Fitting a helical minibinder to a polar site on a lipopolysaccharide-assembly protein

A surface rich in amides, hydroxyls and charged side chains is already well served by water. A binder must replace the hydrogen bonds it displaces and find what nonpolar contact it can, often along the carbon stems of polar residues. The target here, a lipopolysaccharide-assembly protein from Bacteroidota, posed this problem across a helix and its neighbouring loops.

The target sequence, possibly one domain of the protein, was: MGLSSCKVYSFKDVSIPPQVKSIHIGYIENRARLVNPQLAPQLNDKLRQKINQQASKLSQIQDPGADYDVSGSITDYNYTTSGISNQQAASNRLNVTVHIIFKNHLDPTGKTVAPADFEADVTRNFDFAASLSITDAEQQLLPTIVSNMTDEIFNKLFSNW

The starting minibinder of 63 residues was: DEDYTEEMLEHAISMYEELLRETEQAEDDDEDDREQRQKNIANFKMMIAQFKARLAAKRAANQ

The predicted pose of the binder on its target:
């Protein structure tokens, strides 16, 4: 054989039980006010790309009756003050929350086929200098927001034992 | 799903077309990888066709 270490699993992070064959990923829509309009499209792109690359044994299908069913929405996108210097804001914080609903149609309890059904909020905070305009902050942060949120959602889905 | 807007459908088509392209260009290490890749290619093609049909129906309804 051409590869003695022919490991179909060499690049797949397999916290996925072998019984699970399919996944439905619903479109994560924006339900937050004043959200960057590029966040939802980019998040949907990156999440599916990551699953295709790192959970490729799961066939992505459009049927919510798939073995794993993921849905969610962006529910919060807001700014708060995060740091004070000289009695004034020195940094601001963008808070982003995605609400995830996960269903394991093979075993909702997760006792035989992990994981159990769950709902979770995935919240991350991104600090930036208070002198930076909101528009500039969003442009500078967007790739980081998308990457961080994608990784956290993926870990929620696939890093439970 | 049933509640997709026209904009969401357009993006879904573009999104799965890119995934299809990436999957078609991926390398296989063995026959199991090849079989899974071919299955994923077929699934993405089917999803794209379904989204295109839904988009056409939604556009027709907005006449």
């Amino acid at each position: 054989m051409g590869l003695s270490s022919c490991k179909v699993y060499s690049f797949k992070d397999v916290s996925i039980p072998p019984q699970v064959k399919s996944i439905h990923i619903g479109y994560i829509e924006n339900r937050a006010r004043l959200v960057n309009p590029q966040l939802a499209p980019q998040l949907n792109d990156k999440l599916r790309q990551k699953i295709n690359q790192q959970a490729s044994k799961l066939s992505q299908i459009q049927d919510p009756g798939a073995d794993y069913d993921v849905s969610g929405s962006i529910t919060d996108y807001n700014y708060t003050t995060s740091g004070i210097s000289n009695q004034q804001a020195a940094s601001n914080r963008l808070n982003v929350t995605v609400h995830i609903i996960f269903k394991n149609h093979l075993d909702p309890t997760g006792k035989t086929v992990a994981p159990a059904d769950f709902e979770a909020d995935v919240t991350r905070n991104f600090d930036f200098a208070a002198s930076l305009s909101i528009t500039d902050a969003e442009q500078q942060l967007l790739p980081t927001i998308v990457s961080n949120m994608t990784d956290e959602i993926f870990n929620k889905l696939f890093s439970n034992w | 799903d049933e509640d997709y807007t026209e904009e969401m459908l357009e993006h879904a088509i573009s999104m799965y077309e890119e995934l299809l392209r990436e999957t078609e260009q991926a390398e296989d290490d063995d026959e199991d990888d090849r079989e899974q890749r071919q299955k994923n290619i077929a699934n993405f093609k089917m999803m794209i066709a379904q989204f295109k049909a839904r988009l056409a129906a939604k556009r027709a309804a907005n006449q």

All structures and binding changes were computed rather than measured, and reflect how a structure prediction model judged each variant's interface.

The binder's first helix ran from target Y27 along the target helix bearing D45, R48 and N52, while its second followed the target loop from S56 to Q62. Each variant was made from the baseline, meaning the best design so far, and compared with it.

The first variant combined L19->M with D30->M, and computed binding fell sharply. Binder L19, in the first helix, had rested against target R48, Q49 and N52, whereas binder D30 lay in a loop with no lasting target contact. The variant could not be placed reliably on the target. Exchanging a branched leucine for a longer, more flexible methionine was the likelier cause, though the edits were not separated.

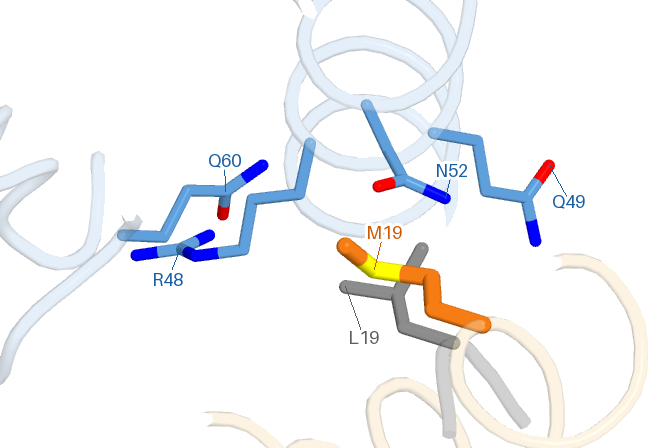
L19->M beside target R48, Q49 and N52, with the old side chain gray, the new one orange and target residues blue. The close-ups each come from a single predicted structure, whose polar contacts are dashed; the description keeps to bonds found in a majority of the models.

With L19->Y and K39->Y, the modelled interaction became much weaker. Binder K39, in the second helix, had only grazed target S59, while L19 sat directly against the target helix. No dependable binding geometry emerged. A bulky phenol ring may have been hard to accommodate where leucine had fitted, although either tyrosine could have contributed.

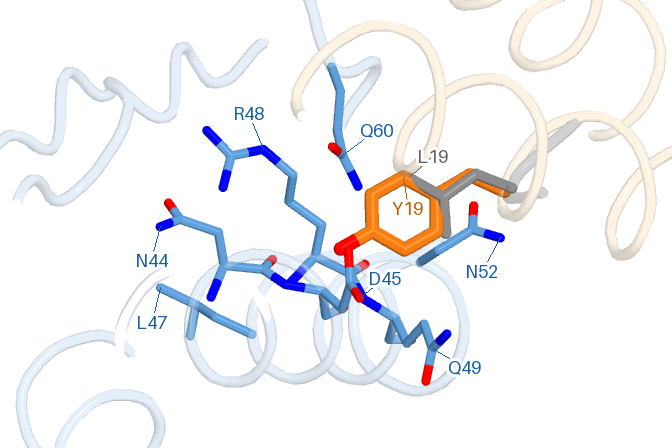
L19->Y overlaid on the earlier pose, near target R48, Q49 and N52.

Together, Y4->V, Y16->R and R54->T were predicted to impair binding severely. Binder Y4 had lain against target Y27 and hydrogen-bonded to its backbone, binder Y16 had both leaned on and hydrogen-bonded to target R48, and binder R54 had brushed target Q62. The new arrangement was uncertain. Removing two aromatic rings and putting a positive charge beside the target arginine offered several plausible causes.

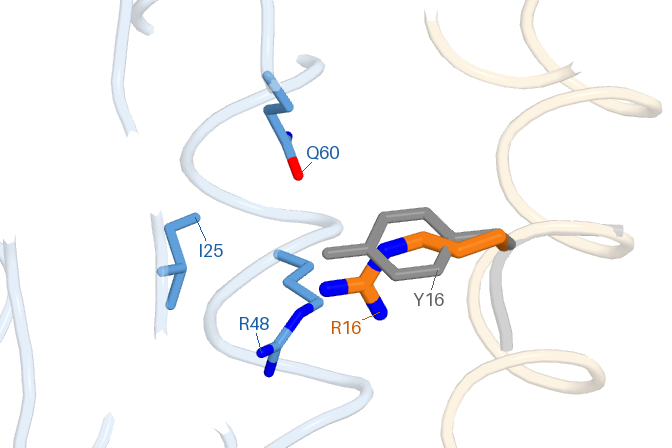
Y16->R overlaid on the earlier pose, with target I25, R48 and Q60.

Pairing D1->N with N43->L sent computed binding far down. The binder's terminal D1 had made only glancing contact with target H24 and P64, but N43, in the second helix, had hydrogen-bonded to target S59. The complex was poorly defined afterwards. A leucine side chain cannot make that bond, which suggested, without isolating it, a need for polarity at position 43.

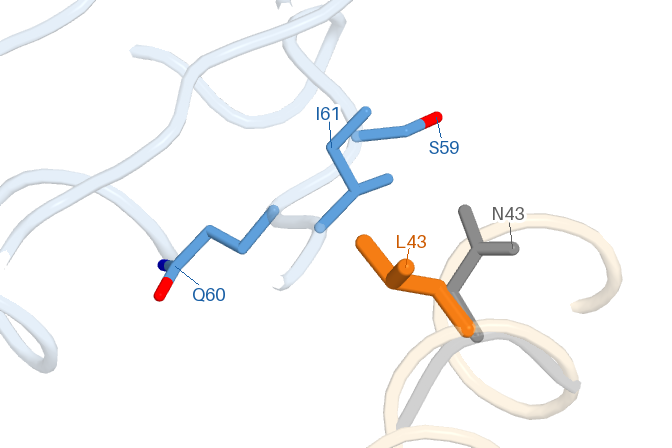
N43->L overlaid on the earlier pose, beside target S59, Q60 and I61.

The edits E22->A and Q50->N made the modelled interaction stronger, and this variant became the baseline. Binder E22, in the first helix, had skimmed target Q49 and Q53, and binder Q50, in the second, had skimmed target Q62. Neither shorter replacement kept a steady contact. Trimming flexible polar groups at the rim may have spared the cost of ordering them, but no new contact explained the gain, and neither edit could be credited alone.

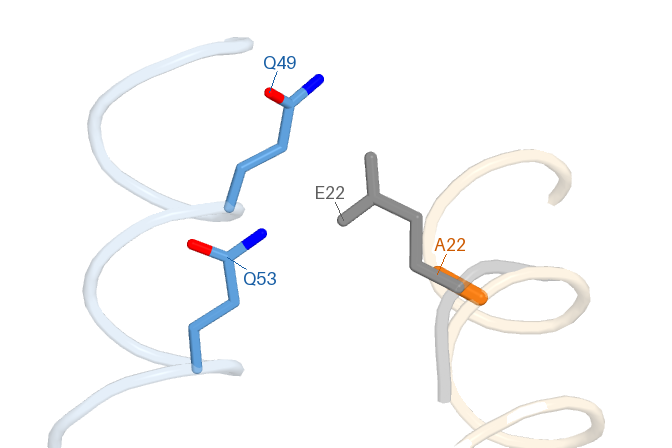
E22->A with target Q49 and Q53.

On its own, L19->F lowered computed binding greatly. The binder leucine's fit against target R48, Q49 and N52 gave way to an uncertain placement of the whole binder. Because phenylalanine is also hydrophobic, this position appeared to depend on size and shape as well as nonpolar character, a reading consistent with the methionine and tyrosine variants.

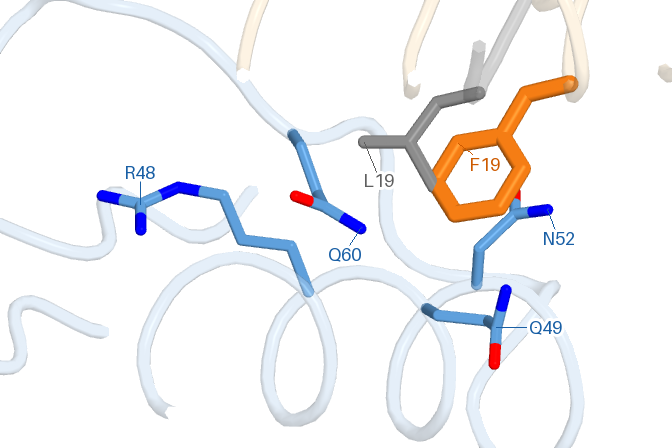
L19->F with target R48, Q49, N52 and Q60.

The single edit E2->L was predicted to impair binding substantially. In this baseline, E2 in the binder's N-terminal loop hydrogen-bonded to target H24, and leucine found no steady partner. Binder Y4 also lost its contact with target Y27, and binder M8 its contact with target E29. The glutamate may therefore have helped position the neighbouring stretch of binder.

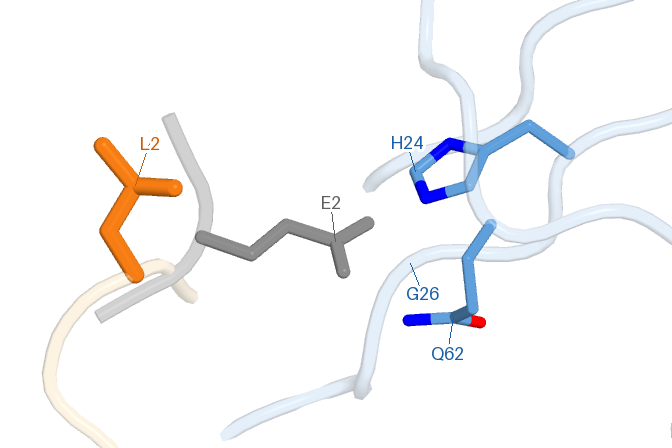
E2->L near target H24, G26 and Q62.

After N43->W, the modelled interaction was far weaker. A small binder amide that hydrogen-bonded to target S59 had become a large indole, and the binder no longer had a well-defined seat. Taken with the leucine variant, this suggested that the target loop left little room here for a bulky, mostly nonpolar group.

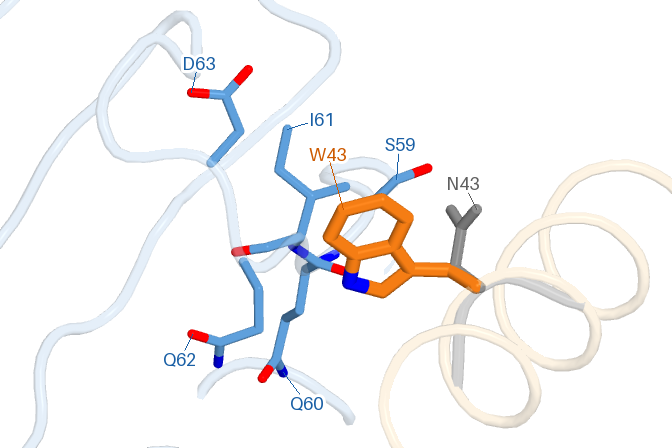
N43->W overlaid on the earlier pose, along target S59 to D63.

Made alone, Y4->V brought computed binding down steeply. The binder tyrosine had lain against target Y27, but valine held no lasting contact. The loss spread into the first helix, where M8 left target Y27 and E29, and H11 lost its hydrogen bond to target Y27. The ring seemed to support a cluster around the target tyrosine that a short aliphatic side chain could not maintain.

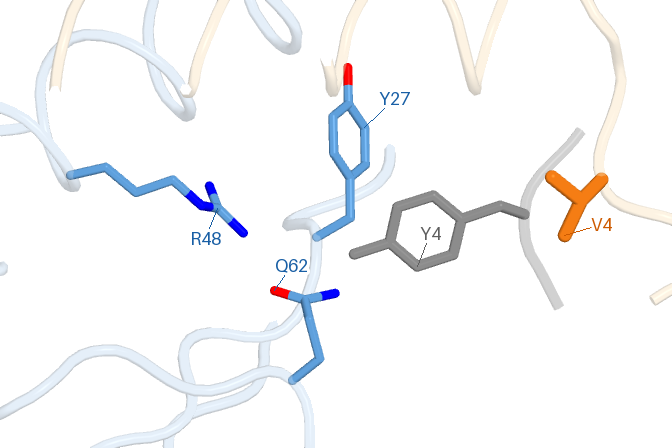
Y4->V with target Y27, R48 and Q62.

A variant carrying L19->E, E27->A and R54->I was predicted to bind much more weakly. Binder E27, in the connecting loop, and binder R54 had only lightly touched target K12 and Q62, respectively, so the lost leucine was again the main suspect. Glutamate could in principle pair with target R48, but no reliable complex was found. Burying a carboxylate against the stems of the target's side chains may have cost more than that attraction returned.

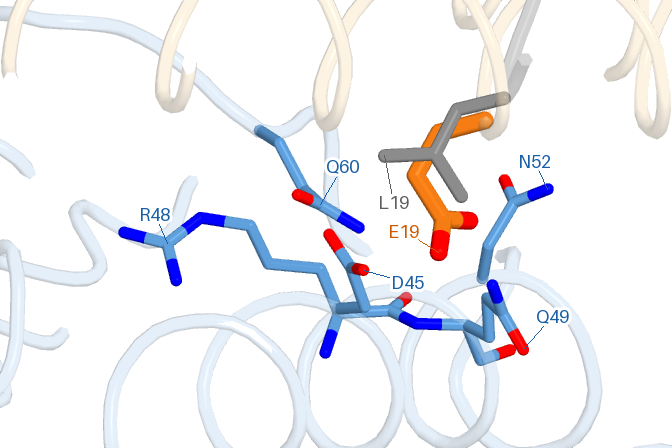
L19->E overlaid on the earlier pose, near target D45, R48, Q49 and N52.

The charge reversal D3->R weakened the modelled interaction markedly. D3, in the binder's N-terminal loop, had grazed target E29. Arginine formed no steady contact with that glutamate despite its opposite charge, and binder M8 lost its own contact there. A shift in the terminal segment was possible, but these small changes did not fully explain so large a loss.

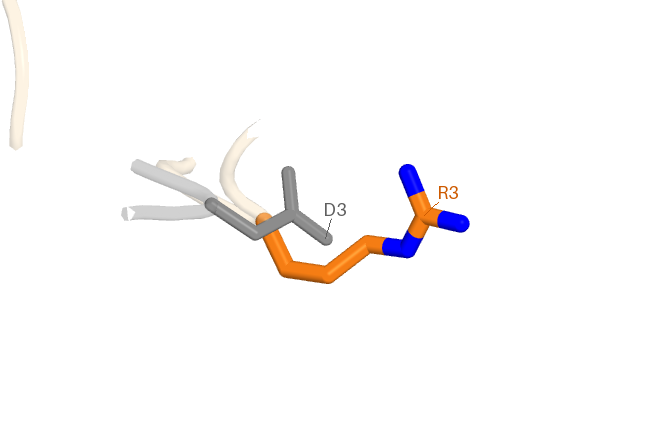
D3->R with the old binder overlaid on the new pose and no target residue close enough to draw.

When T23->S, Q36->E and N40->Q were combined, computed binding dropped far below the baseline. Binder T23 had hydrogen-bonded to target N52, binder Q36 had lain along target K57 and bonded to S59, and binder N40 had bonded to the backbone of target S56. The variant's position on the target was unresolved. Hydrogen bonds depend on distance and direction, so a missing methyl group, a lost donor or an extra methylene could each have disturbed the network.

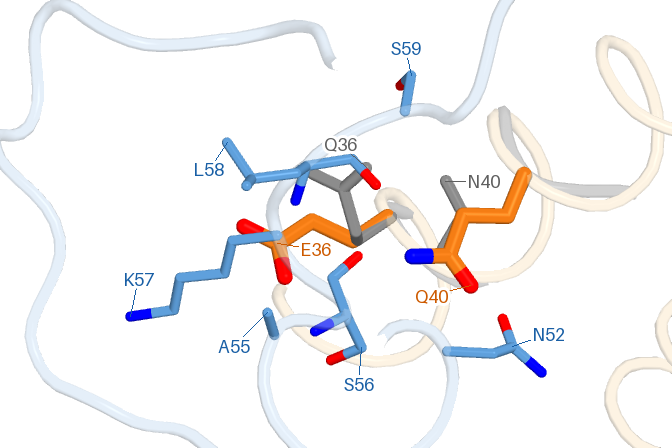
N40->Q and Q36->E overlaid on the earlier pose, near target S56, K57 and S59.

The edit N43->S was predicted to improve binding and was carried forward. Where the binder asparagine had hydrogen-bonded to target S59, serine bonded to the backbone of target Q60, and binder Q36 gained a bond to the backbone of target K57. A smaller polar side chain probably let the second helix settle against the loop's main chain, which also fitted the losses seen with leucine and tryptophan.

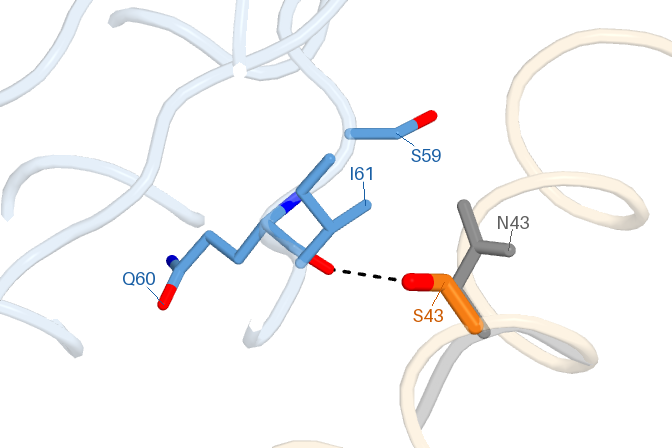
N43->S beside target S59, Q60 and I61.

Combining E2->L, Y16->F and M47->K made the modelled interaction much weaker. Binder E2 now only brushed target H24, G26 and Q62, binder Y16 still lay against and hydrogen-bonded to target R48, and binder M47 covered target I61 and Q62. No trustworthy arrangement remained. Losing the tyrosine hydroxyl or placing a charge against isoleucine could have mattered, but E2->L had already been damaging alone in an earlier baseline.

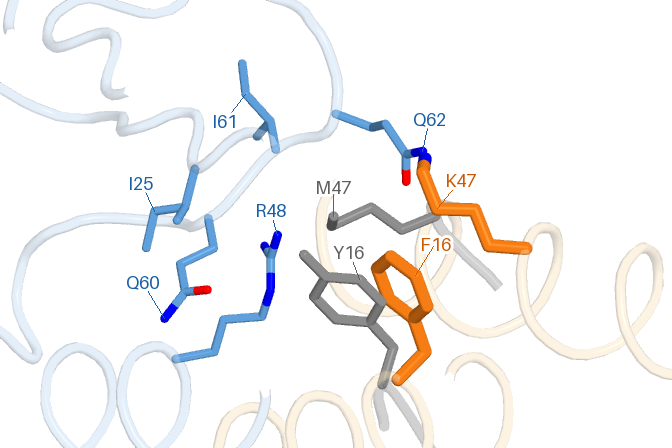
Y16->F and M47->K with target I25, R48, Q60, I61 and Q62.

With M8->Q, D29->E and M46->R, computed binding went up, and all three edits entered the baseline. Binder Q8 lay against target Y27 as methionine had, offering similar length with a polar tip perhaps better suited to the interface edge. Binder positions 29 and 46 had no steady target contact before or after. The contacts did not reveal which edit produced the gain.

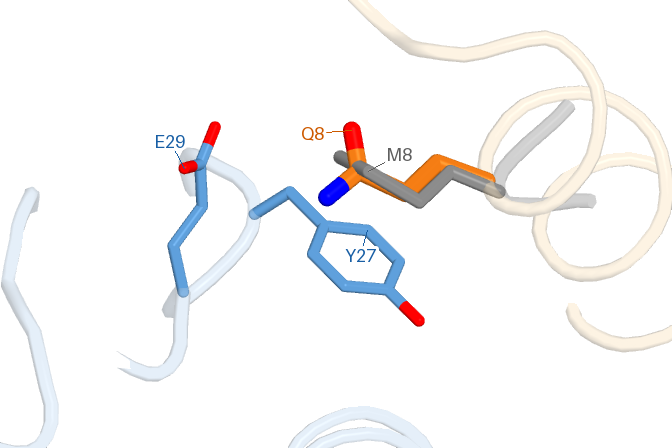
M8->Q beside target Y27 and E29.

Introducing D1->E left computed binding about the same, so the baseline kept its aspartate. Either acid at the binder's N-terminus only grazed target P64, and the extra methylene apparently added nothing to so marginal a contact.

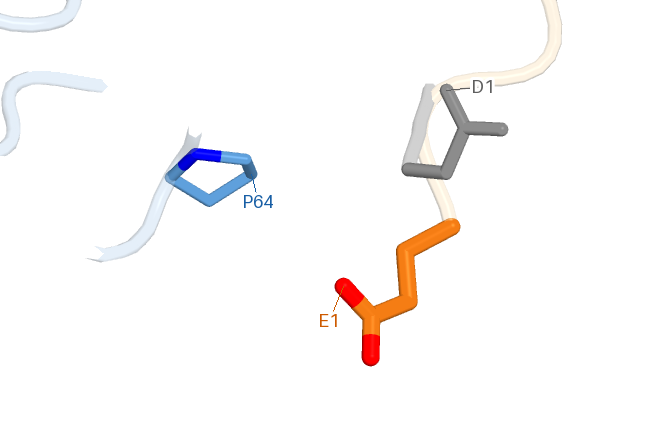
D1->E near target P64.

The binder reversion E29->D made little difference to the modelled interaction and was not adopted. Glutamate in this loop had no lasting partner, and aspartate merely brushed target S10. The earlier three-edit gain therefore probably came from M8->Q, M46->R or both.

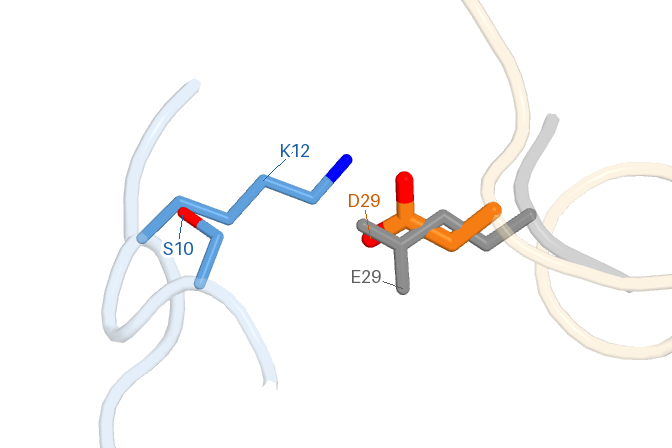
Binder E29->D with target S10 and K12.

The substitution H11->I was predicted to impair binding greatly. Binder H11, in the first helix, had hydrogen-bonded to target Y27 and D45 while resting against Y27 and P41. Isoleucine kept only the contact with target P41. The imidazole appeared to bridge a target loop and helix through its nitrogens, something a hydrocarbon of similar size could not do.

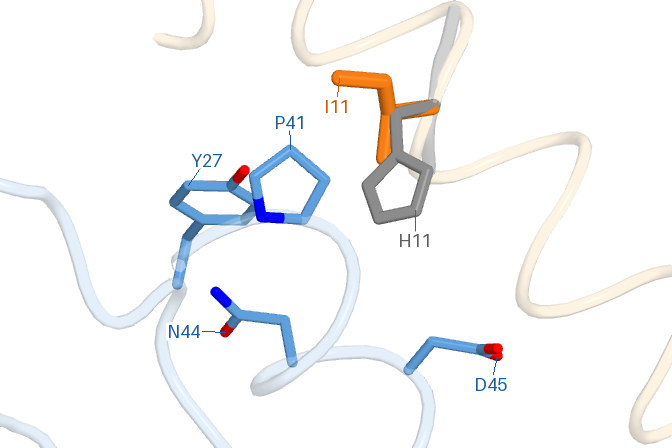
H11->I with target Y27, P41, N44 and D45.

Following M47->H, computed binding fell heavily. Binder M47, in the second helix, had stretched across target Q60, I61 and Q62, whereas the histidine variant could not be positioned with confidence. A flexible, nonpolar thioether probably followed this loop better than a rigid polar ring, and the earlier variant containing lysine here was consistent with a preference for nonpolar contact.

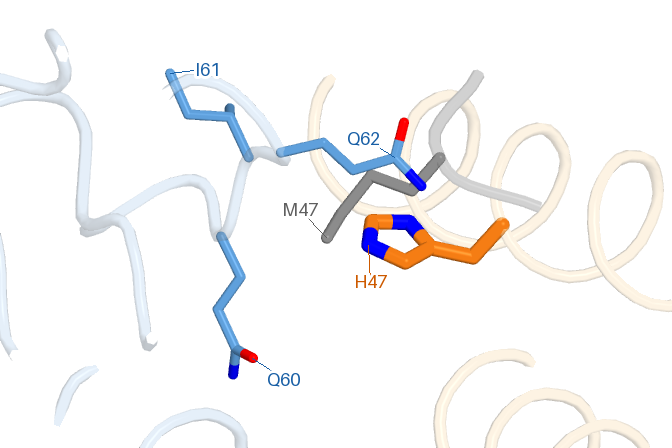
M47->H beside target Q60, I61 and Q62.

The best design overall carried M8->Q, E22->A, D29->E, N43->S, M46->R and Q50->N. Its interface was modelled with confidence, and its predicted binding was far stronger than that of the starting design.

Its sequence was: DEDYTEEQLEHAISMYEELLRATEQAEDEDEDDREQRQKNIASFKRMIANFKARLAAKRAANQ

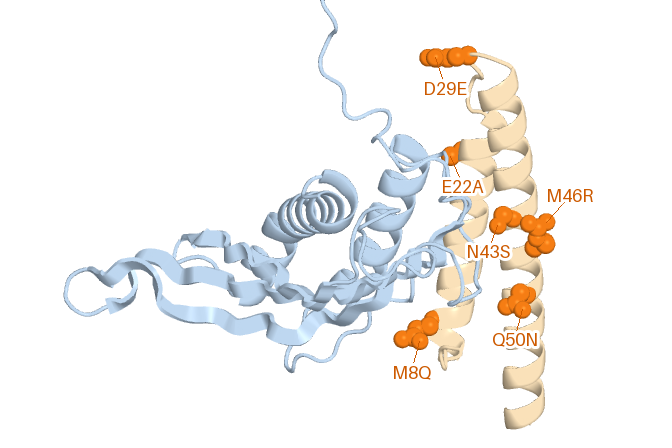
The whole final complex, with the target pale blue, the binder pale orange and side chains that differ from the start as orange spheres.

Along the binder's N-terminal segment and first helix, the predictions favored an aromatic Y4 against target Y27, a hydrogen-bonding H11 between target Y27 and D45, and a compact, branched L19 against target R48, Q49 and N52. Binder position 8 accepted glutamine. In the second helix, they favored a small polar serine at 43, bonding to the backbone of target Q60, and a flexible methionine at 47 across target Q60 to Q62. Binder Y16, T23, Q36 and N40 supplied further hydrogen bonds and seemed worth keeping, although none was edited alone. Binder F44 and F51 added nonpolar contact and binder D33 formed a salt bridge with target K57, but these were never varied.

The predictions disfavored aromatic bulk at binder positions 19 and 43, isoleucine in place of histidine at 11, a polar ring at 47, and the replacements tried for the acidic E2 and D3. Overall, they favored side chains closely matched in size and hydrogen bonding to this polar surface over added hydrophobic bulk.